# Remodelling an Antibody Fv against an ArsR-Family Transcriptional Regulator

## The starting interface

The target was a bacterial transcriptional regulator of the ArsR family, a group of proteins that typically bind DNA. The binder was an antibody Fv, numbered sequentially along each chain. Structures and binding outcomes alike were computed; nothing was measured in the laboratory.

Target sequence: MNQQVRTISELDRVIHEPGRLIIVTLLYAVERVDFLYLLHETGMNKGTLSSHLSRLEEAGYVEIAKTFRGKVPQTLLRLSPSGRKALERYRRKLKEAL

Starting design: VH: QVQLVQSGAEVKKPGSSVKVSCKASGGSLSDHLVSWVRQAPGQGLEWMGWIIPALDLANYAQKFQGRVIITADESSNTAYMELNSLKSEDTAVYYCAKLLNDYDPDLGVTTLTGLDIWGQGTMVTVSS VL: DIVLTQTPLSLPVSLGDQASISCRSSQSLLTSYGVNTLHWYLQKPGQSPKLLIYKASSRFSGVPDRFSGSGSGTDFTLKISRVEAEDLGVYFCSQGGFFYPVTFGAGTKLELK

Modelled complex:
């Protein structure tokens, strides 16, 4: 098996998606943000962003907390320790394949 | 607190390249995001691009696309900016600076905003 | 691209004066998450820029309380209540976030009369 093909096939498929890669890259840079910050920075619509965050939470890469700021609902997000390590591993493998 | 120390001044001929280094001390470069900004003599500030050093992932201002390469080396705790095909109008002081990780207690979030720590600058002179 | 227009470009003062510098943005800088992404820097002669004010009105660590920032949306102001000699130099406003291009105003030179 070609080493480049094998390495590419072993990339983390949760992270190896353009929208989710953007999300985890931004979350890698900050400790905790809210949904509206992500919406602004990624340029996604709410449905798309919510779907990606659900997939990332399911993988254990993003932690989601629902709270209130005064009377206004707020969804808080951060990259989990396993999500941080997964992104670092993803980048190393991608560099090896290229 | 992290400090950013840049390489020394350089004199270059048109058509050549320059690579400016930005070494972090007092902290890990991998914990930060780094921008490169330049200032021609008597002129304002011009953003060139950023890098996430931990991921060696860079993005560039449209004006510099194709001429600039921004990289980072975690083992040496150093970021680099290489500018190719130098012209006399590239004569400037080149700065590295890190983005502020700002915790906002009113919003309960952290954002990346502003450039809180700057290197001392590297003068690059392009002349024949 | 977002254009930042600073006025005045030169501001002559006497020590102890109040100084006021304006920055106008071509587009609103108030984000959907409630933050104005407008920052102020001071560059003293022969030095790199230093952050003074971020998010329109937050003073950076170690910045004296004689500096204050205000404004929202498109119109922003930096004020110095009593100018001291160490305040002389060029003031820049700046806008931008993580993924978006950073732009700077042309600068305002604060100088002695």
């Amino acid at each position: 098996m070609n080493q480049q093909v094998r390495t590419i096939s072993e990339l983390d498929r949760v992270i190896h998606e353009p929208g989710r890669l953007i999300i985890v890259t931004l979350l890698y840079a900050v400790e905790r943000v809210d949904f509206l910050y992500l919406l602004h920075e990624t340029g996604m619509n709410k449905g798309t962003l919510s779907s990606h965050l659900s997939r990332l939470e399911e993988a254990g890469y993003v932690e989601i907390a629902k709270t209130f700021r005064g009377k206004v609902p707020q969804t808080l997000l951060r990259l989990s320790p396993s999500g941080r390590k997964a992104l670092e591993r993803y980048r190393r493998k991608l560099k090896e394949a290229l | 607190q992290v400090q950013l120390v840049q390489s020394g001044a350089e004199v270059k001929k048109p058509g050549s390249s320059v690579k400016v280094s930005c070494k972090a001390s007092g902290g890990s470069l991998s914990d930060h995001l780094v921008s490169w900004v330049r200032q021609a003599p008597g002129q304002g500030l011009e953003w060139m691009g950023w890098i996430i050093p931990a991921l060696d992932l860079a993005n560039y201002a449209q004006k510099f696309q194709g001429r600039v390469i921004i990289t980072a080396d975690e083992s040496s705790n150093t970021a680099y900016m290489e500018l190719n095909s130098l012209k006399s109008e590239d004569t400037a002081v080149y700065y590295c600076a890190k983005l502020l990780n700002d915790y906002d207690p009113d919003l309960g979030v952290t954002t990346l905003t502003g450039l809180d720590i700057w290197g001392q600058g590297t003068m690059v002179t392009v002349s024949s | 691209d977002i254009v930042l227009t600073q006025t005045p470009l030169s501001l002559p003062v006497s020590l102890g004066d109040q100084a006021s510098i304006s920055c106008r943005s071509s587009q609103s800088l108030l984000t959907s998450y409630g933050v104005n992404t407008l920052h102020w820097y001071l560059q003293k002669p022969g030095q790199s820029p230093k952050l003074l004010i971020y998010k329109a009105s937050s003073r950076f660590s170690g910045v004296p309380d004689r500096f204050s920032g205000s404004g929202s949306g498109t119109d922003f102001t930096l004020k110095i209540s009593r100018v001291e000699a160490e305040d002389l130099g060029v003031y820049f406003c700046s806008q931008g976030g993580f993924f978006y291009p950073v732009t700077f105003g042309a600068g305002t030179k604060l100088e002695l009369k």

The modelled binder met the target on three kinds of surface. Heavy-chain CDR-H2 lay along a helix, where Leu55 packed against target Tyr28, Leu87 and Arg91, and Asp56 formed a salt bridge with target Lys95. CDR-H3 followed the target loop from Val30 to Asp34 and reached strand residues Arg69 and Gln74. The light chain covered further helical positions: Tyr33 packed against target Leu36, Tyr37 and His40, while Phe98, Phe99 and Tyr100 contacted Leu26, His40 and Glu41. Each trial below was compared with the best design so far, called the parent sequence.

## CDR-H2, the CDR-H3 tip and CDR-L1

Trial 1 combined heavy-chain L55Y and V109H with light-chain T31L. In the parent sequence, Leu55 packed against target Tyr28, Leu87 and Arg91, Val109 against Val33 and Asp34, and light-chain Thr31 against His40. The combination was computed to be unfavorable, and the parent sequence was retained. None of the three new side chains could be placed reliably, so no contact explained the result. One possibility was that the bulkier Tyr55 fitted poorly where Leu had packed.

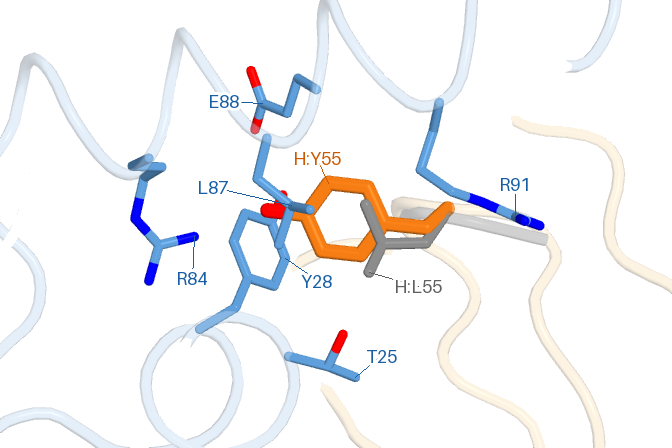
Heavy-chain L55Y laid onto the earlier design's pose, with the old side chain in gray, the new one in orange and target residues including Tyr28, Leu87 and Arg91 in blue. Only one of the repeated predictions is pictured each time, with dashes for its possible hydrogen bonds; only those that persist from model to model count as bonds in the text.

Trial 2 paired heavy-chain T111N with light-chain S32A. Thr111 packed against target Tyr37, whereas Ser32 only grazed Leu36 and His40. The pair was computed to be neutral, and neither substitution was carried forward. Asn111 still packed against Tyr37, and Ala32 kept only a marginal contact with Leu36. The preserved Tyr37 contact probably accounted for the small effect.

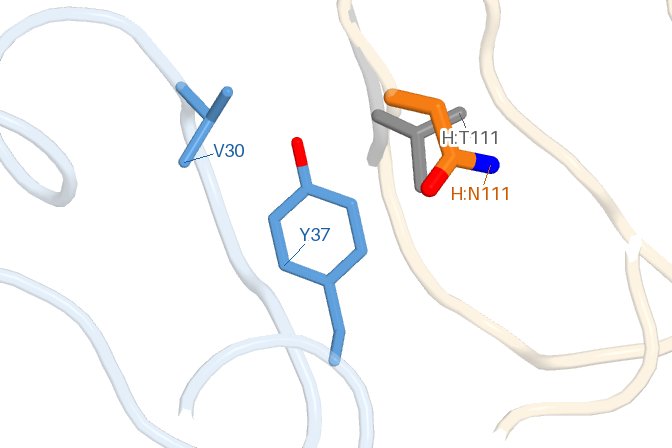
Heavy-chain T111N, with target residues Val30 and Tyr37.

Trial 3 introduced three heavy-chain substitutions: D31S, L57M and V109S. Asp31 had no steady target contact, Leu57 packed against Arg91, and Val109 lay against Val33 and Asp34. Together they were computed to be favorable, and all three entered the parent sequence. Met57 reached target Leu21 and Thr25 as well as Arg91. Ser109 kept its predecessor's packing and added a side-chain hydrogen bond to the backbone of Asp34. A small polar residue plausibly suited this polar edge of the loop, though the trial did not separate the three effects.

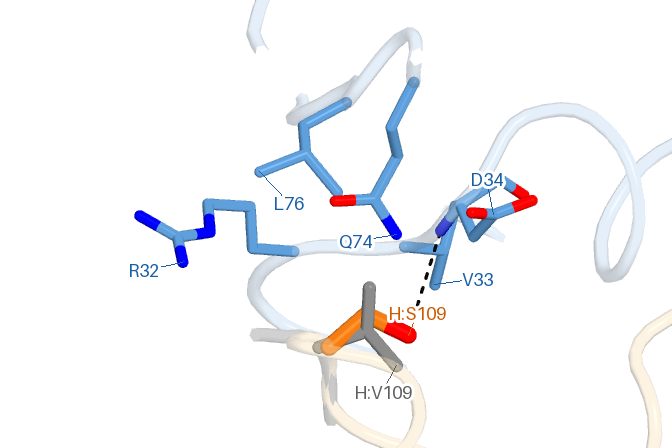
Heavy-chain V109S, with target residues Arg32, Val33, Asp34, Gln74 and Leu76.

Trial 4 joined heavy-chain L107F and T111S to light-chain Y33Q. Leu107 made a backbone hydrogen bond to target Gln74, Thr111 packed against Tyr37, and Tyr33 covered Leu36, Tyr37 and His40. This set was computed to be strongly unfavorable, leaving the parent sequence unchanged. No new side chain had a dependable position in the model. The loss of the aromatic ring at light-chain position 33 may have contributed, since Gln offers less hydrophobic surface to Leu36 and Tyr37.

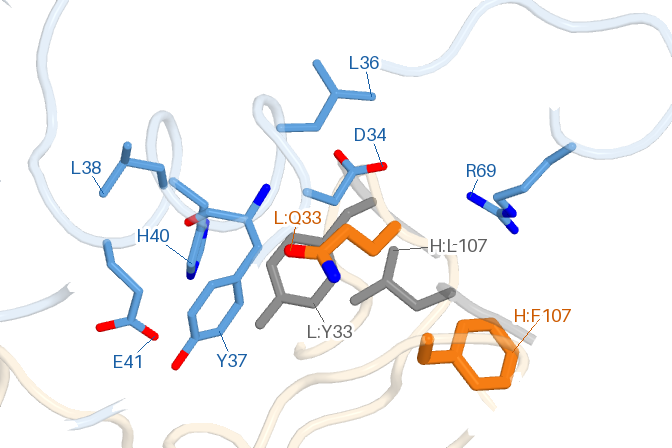
Light-chain Y33Q and heavy-chain L107F laid onto the earlier design's pose, with target residues including Asp34, Leu36, Tyr37, His40 and Arg69.

## CDR-H3 along the strand and loop

Trial 5 changed adjacent heavy-chain residues through L107R and G108N. Leu107 made a backbone hydrogen bond to target Gln74, and Gly108 made one to Arg32. The substitutions were computed to be favorable and were both adopted. Arg107 kept the Gln74 bond, packed against Arg69 and formed a salt bridge with Asp34, despite the like charge of Arg69 nearby. Asn108 hydrogen-bonded to Arg32 and packed against Leu76. The opposite charges of Arg107 and Asp34 offered a likely reason, but Asn108 could have shared in the gain.

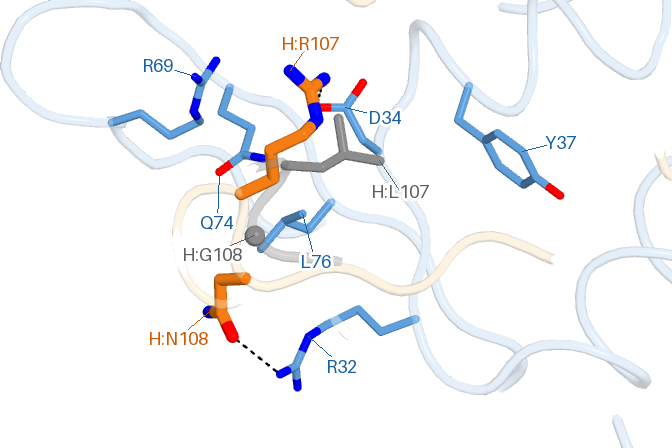
Heavy-chain L107R and G108N, with target residues Arg32, Asp34, Tyr37, Arg69, Gln74 and Leu76.

Trial 6 brought together heavy-chain L55P, S109I and L112Y. Leu55 packed against target Tyr28, Leu87 and Arg91 and made a backbone hydrogen bond to Arg91; Ser109 packed against Val33; Leu112 packed against Val30 and made a backbone hydrogen bond to Tyr37. The trio was computed to be unfavorable, so the parent sequence stood. Ile109 and Tyr112 both gained packing, and Tyr112 also hydrogen-bonded to the backbone of Ala29. Pro55, however, kept only Arg91 and added Thr25, while neighboring Asp56 lost its salt bridge with Lys95. These losses along CDR-H2 may have outweighed the gains in CDR-H3.

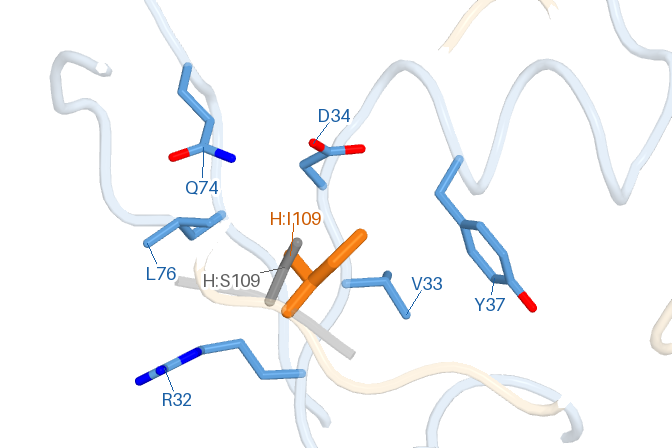
Heavy-chain S109I, with target residues Arg32, Val33, Asp34, Tyr37, Gln74 and Leu76.

Trial 7 tested heavy-chain M57W and R107D alongside light-chain Y100T. Met57 packed against target Thr25 and Arg91. Arg107 bridged to Asp34, packed against Arg69 and held its backbone bond to Gln74, while Tyr100 packed against His40 and Glu41 and hydrogen-bonded to the backbone of His40. As a group, the changes were computed to be unfavorable and were dropped. Trp57 gained Leu21, Asp107 exchanged the Asp34 salt bridge for one with Arg69, and Thr100 lost steady contact. These mixed changes did not show which substitution was responsible.

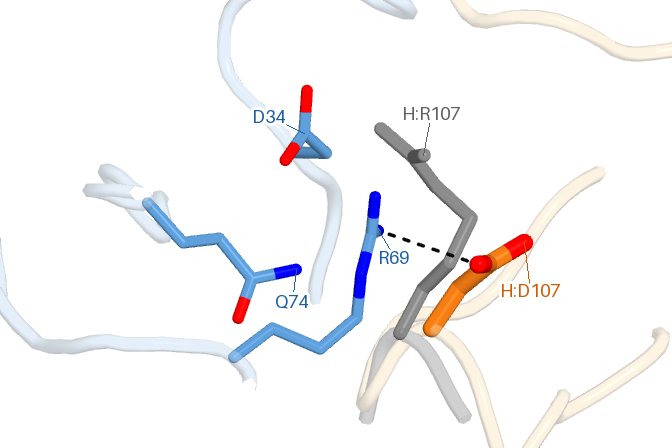
Heavy-chain R107D, with target residues Asp34, Arg69 and Gln74.

## CDR-L3 and the surrounding loops

Trial 8 combined heavy-chain T113A with light-chain G96D and V102A, at three positions without steady target contact. The set was computed to be favorable, and all three substitutions joined the parent sequence. The new residues also made no steady contact. Elsewhere, heavy-chain Ser31 gained packing against target Tyr28 and Asn101 a hydrogen bond to the backbone of Ala29, while the Arg107 salt bridge with Asp34 was lost. The contacts gave no clear explanation for the improvement.

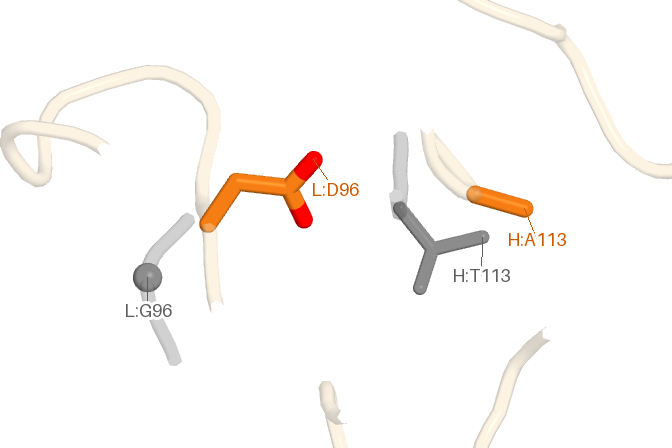
Heavy-chain T113A and light-chain G96D, with no target residue close enough to be drawn.

Trial 9 comprised heavy-chain S31W and L112D with light-chain T31P. Heavy-chain Ser31 packed against target Tyr28, Leu112 against Val30, and light-chain Thr31 against His40. The combination was computed to be strongly unfavorable and was not retained. The model gave no trustworthy placement for any of the new side chains. Replacing hydrophobic Leu112 with charged Asp beside Val30 was one plausible cause.

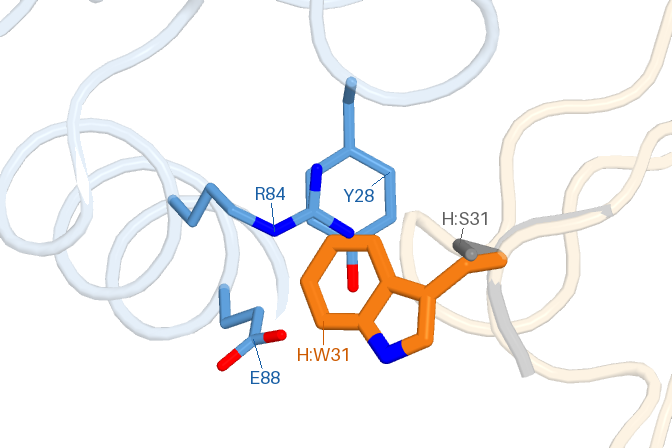
Heavy-chain S31W laid onto the earlier design's pose, with target residues Tyr28, Arg84 and Glu88.

Trial 10 placed two substitutions in the light chain, G97Y and F98L. Gly97 only brushed target Glu41, whereas Phe98 packed against Thr25, Leu26, Ala29 and Glu41 and made a backbone hydrogen bond to Glu41. This pair was computed to be strongly unfavorable; the parent sequence remained in place. Tyr97 gained packing and a backbone hydrogen bond with His40, but Leu98 kept only a marginal contact with Glu41. The smaller, non-aromatic Leu probably filled the Phe98 site less well, although Tyr97 could also have disturbed the loop.

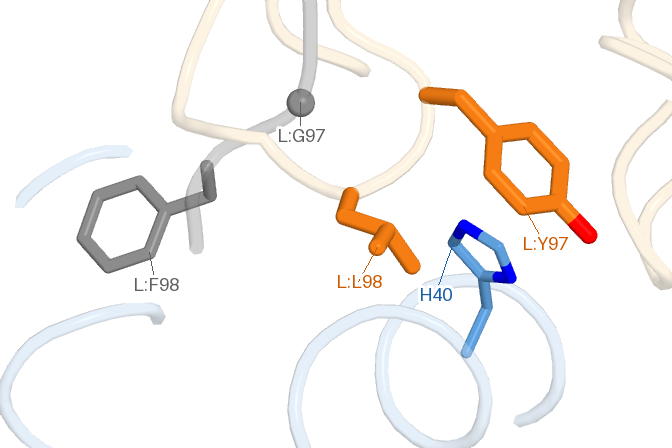
Light-chain F98L and G97Y, with the old binder laid onto the new pose and target residue His40.

## CDR-H1, CDR-H2 and light-chain Tyr33

Trial 11 united heavy-chain S31Y and L55M with light-chain Y33F. Ser31 packed against target Tyr28; Leu55 packed against Tyr28, Leu87, Glu88 and Arg91 and made a backbone bond to Arg91; Tyr33 covered Leu36, Tyr37 and His40. The three were computed to be strongly unfavorable, and none was kept. Tyr31 still met Tyr28, Met55 lost only Glu88, and Phe33 lost His40. The missing hydroxyl of Tyr33 may have mattered near polar His40, but the modest contact changes did not fully account for so large an effect.

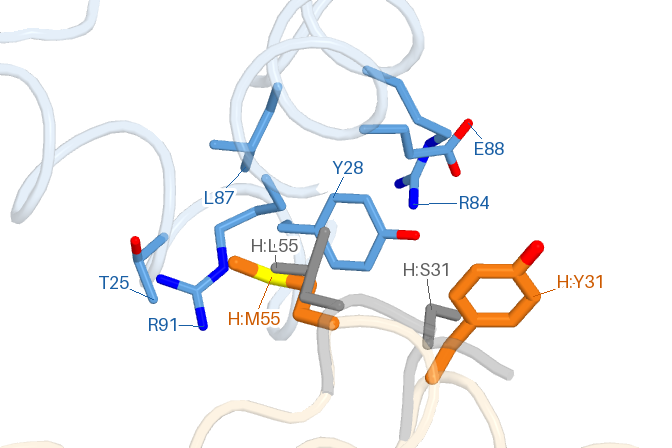
Heavy-chain L55M and S31Y, with target residues Thr25, Tyr28, Arg84, Leu87, Glu88 and Arg91.

Trial 12 matched heavy-chain T110Q with light-chain Y33V. Thr110 packed against target Val30 and shared a backbone-to-backbone hydrogen bond with Arg32, while Tyr33 again covered Leu36, Tyr37 and His40. The outcome was computed to be unfavorable, with no change to the parent sequence. Gln110 added a side-chain hydrogen bond to the Arg32 backbone but lost Val30. Val33 packed against Asp34, Leu36 and Tyr37, without His40. The smaller, non-aromatic Val was a likely contributor.

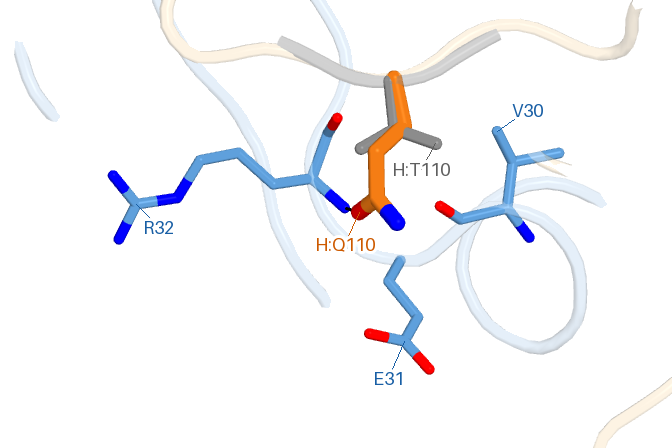
Heavy-chain T110Q, with target residues Val30, Glu31 and Arg32.

Trial 13 coupled heavy-chain S31F to light-chain Y33E. The original residues packed against target Tyr28 and against Leu36, Tyr37 and His40, respectively. Their replacement was computed to be strongly unfavorable, and both were discarded. Neither new side chain settled into a reliable position. Glu33 would have brought a negative charge to a site where an aromatic ring had packed against Leu36, a plausible source of the penalty.

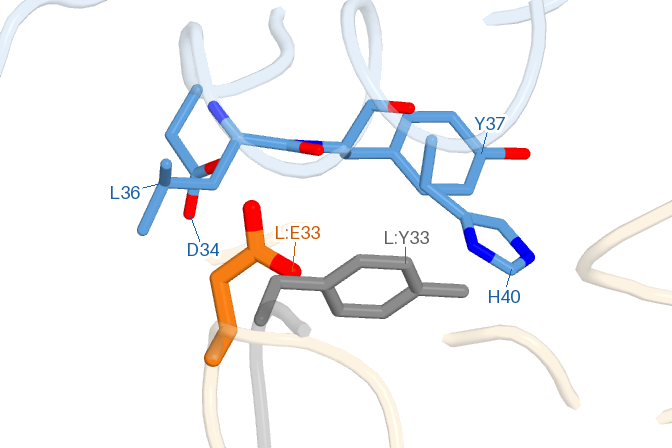
Light-chain Y33E laid onto the earlier design's pose, with target residues Asp34, Leu36, Tyr37 and His40.

Trial 14 assembled heavy-chain S31L, L55I and L112F. Ser31 packed against target Tyr28, Leu55 spanned Tyr28, Leu87, Glu88 and Arg91 with a backbone bond to Arg91, and Leu112 packed against Val30. The assembly was computed to be strongly unfavorable and was rejected. Leu31 lost steady contact, yet Ile55 and Phe112 retained all the listed contacts of their predecessors. The contacts therefore did not explain the size of the penalty.

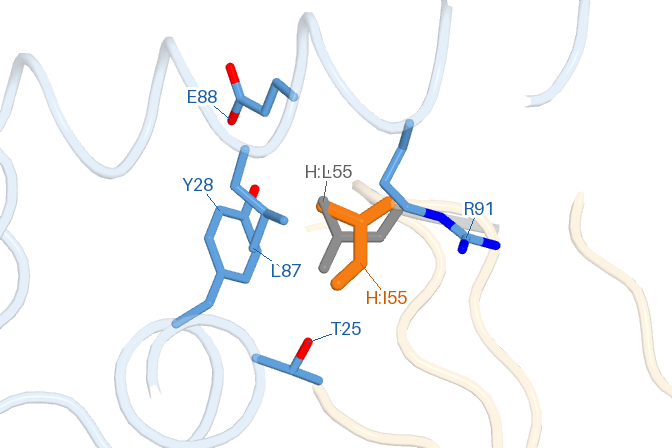
Heavy-chain L55I, with target residues Thr25, Tyr28, Leu87, Glu88 and Arg91.

## The CDR-H2 turn and light-chain position 100

Trial 15 joined heavy-chain A54G to light-chain Y100H. Ala54 packed against target Tyr28, and Tyr100 against His40. The pair was computed to be favorable, and both substitutions were carried into the parent sequence. Gly54 merely skimmed Tyr28 and Glu88, and His100 had no steady contact. Elsewhere, the Arg107 salt bridge with Asp34 returned and light-chain Phe98 gained Val30. Those gains may have compensated for the local losses, but the trial did not isolate either substitution.

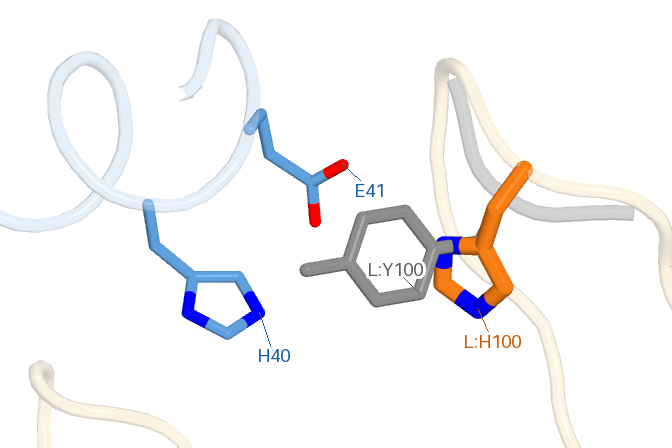
Light-chain Y100H, with target residues His40 and Glu41.

The sequence from Trial 15 was the overall best, and was computed to be strongly favorable relative to the starting design.

Final design: VH: QVQLVQSGAEVKKPGSSVKVSCKASGGSLSSHLVSWVRQAPGQGLEWMGWIIPGLDMANYAQKFQGRVIITADESSNTAYMELNSLKSEDTAVYYCAKLLNDYDPDRNSTTLAGLDIWGQGTMVTVSS VL: DIVLTQTPLSLPVSLGDQASISCRSSQSLLTSYGVNTLHWYLQKPGQSPKLLIYKASSRFSGVPDRFSGSGSGTDFTLKISRVEAEDLGVYFCSQDGFFHPATFGAGTKLELK

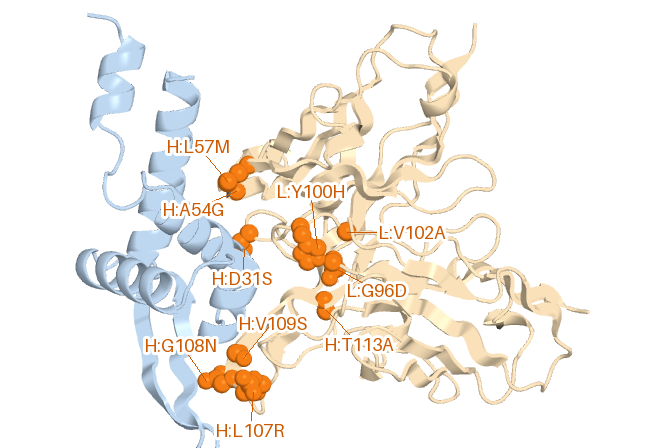
The whole final complex, with the target in pale blue, the binder in pale orange and the side chains that differ from the start as orange spheres.

## What this target wants from a binder

The predictions favored a hydrophobic heavy-chain Leu55 against target Tyr28 and Leu87, beside an Asp56 able to pair with Lys95. Tyr, Pro, Met and Ile at position 55 all appeared in unfavorable combinations, although none was tested alone. Small Ser31 was likewise favored over Trp, Tyr, Phe and Leu, with the same reservation.

In CDR-H3, the favored pattern was basic Arg107 near target Asp34, polar Asn108 near Arg32 and Leu76, and small polar Ser109 beside the loop. Hydrophobic Leu112 against Val30 was the safest choice, as combinations carrying Tyr, Asp or Phe there were unfavorable.

On the light chain, Tyr33 was the most consistent requirement: Gln, Phe, Val and Glu each occurred in unfavorable sets, which supported keeping an aromatic residue with its hydroxyl against Leu36, Tyr37 and His40. Aromatic Phe98 was favored over Leu in the one combination that tested it. Position 100 was more tolerant, since His was accepted despite losing contact, whereas Thr appeared in an unfavorable set.

The predictions therefore advised against acidic residues at light-chain position 33 or heavy-chain position 112, and against judging a substitution by its contact list alone. Several favorable changes touched nothing on the target, and some unfavorable ones kept nearly every contact.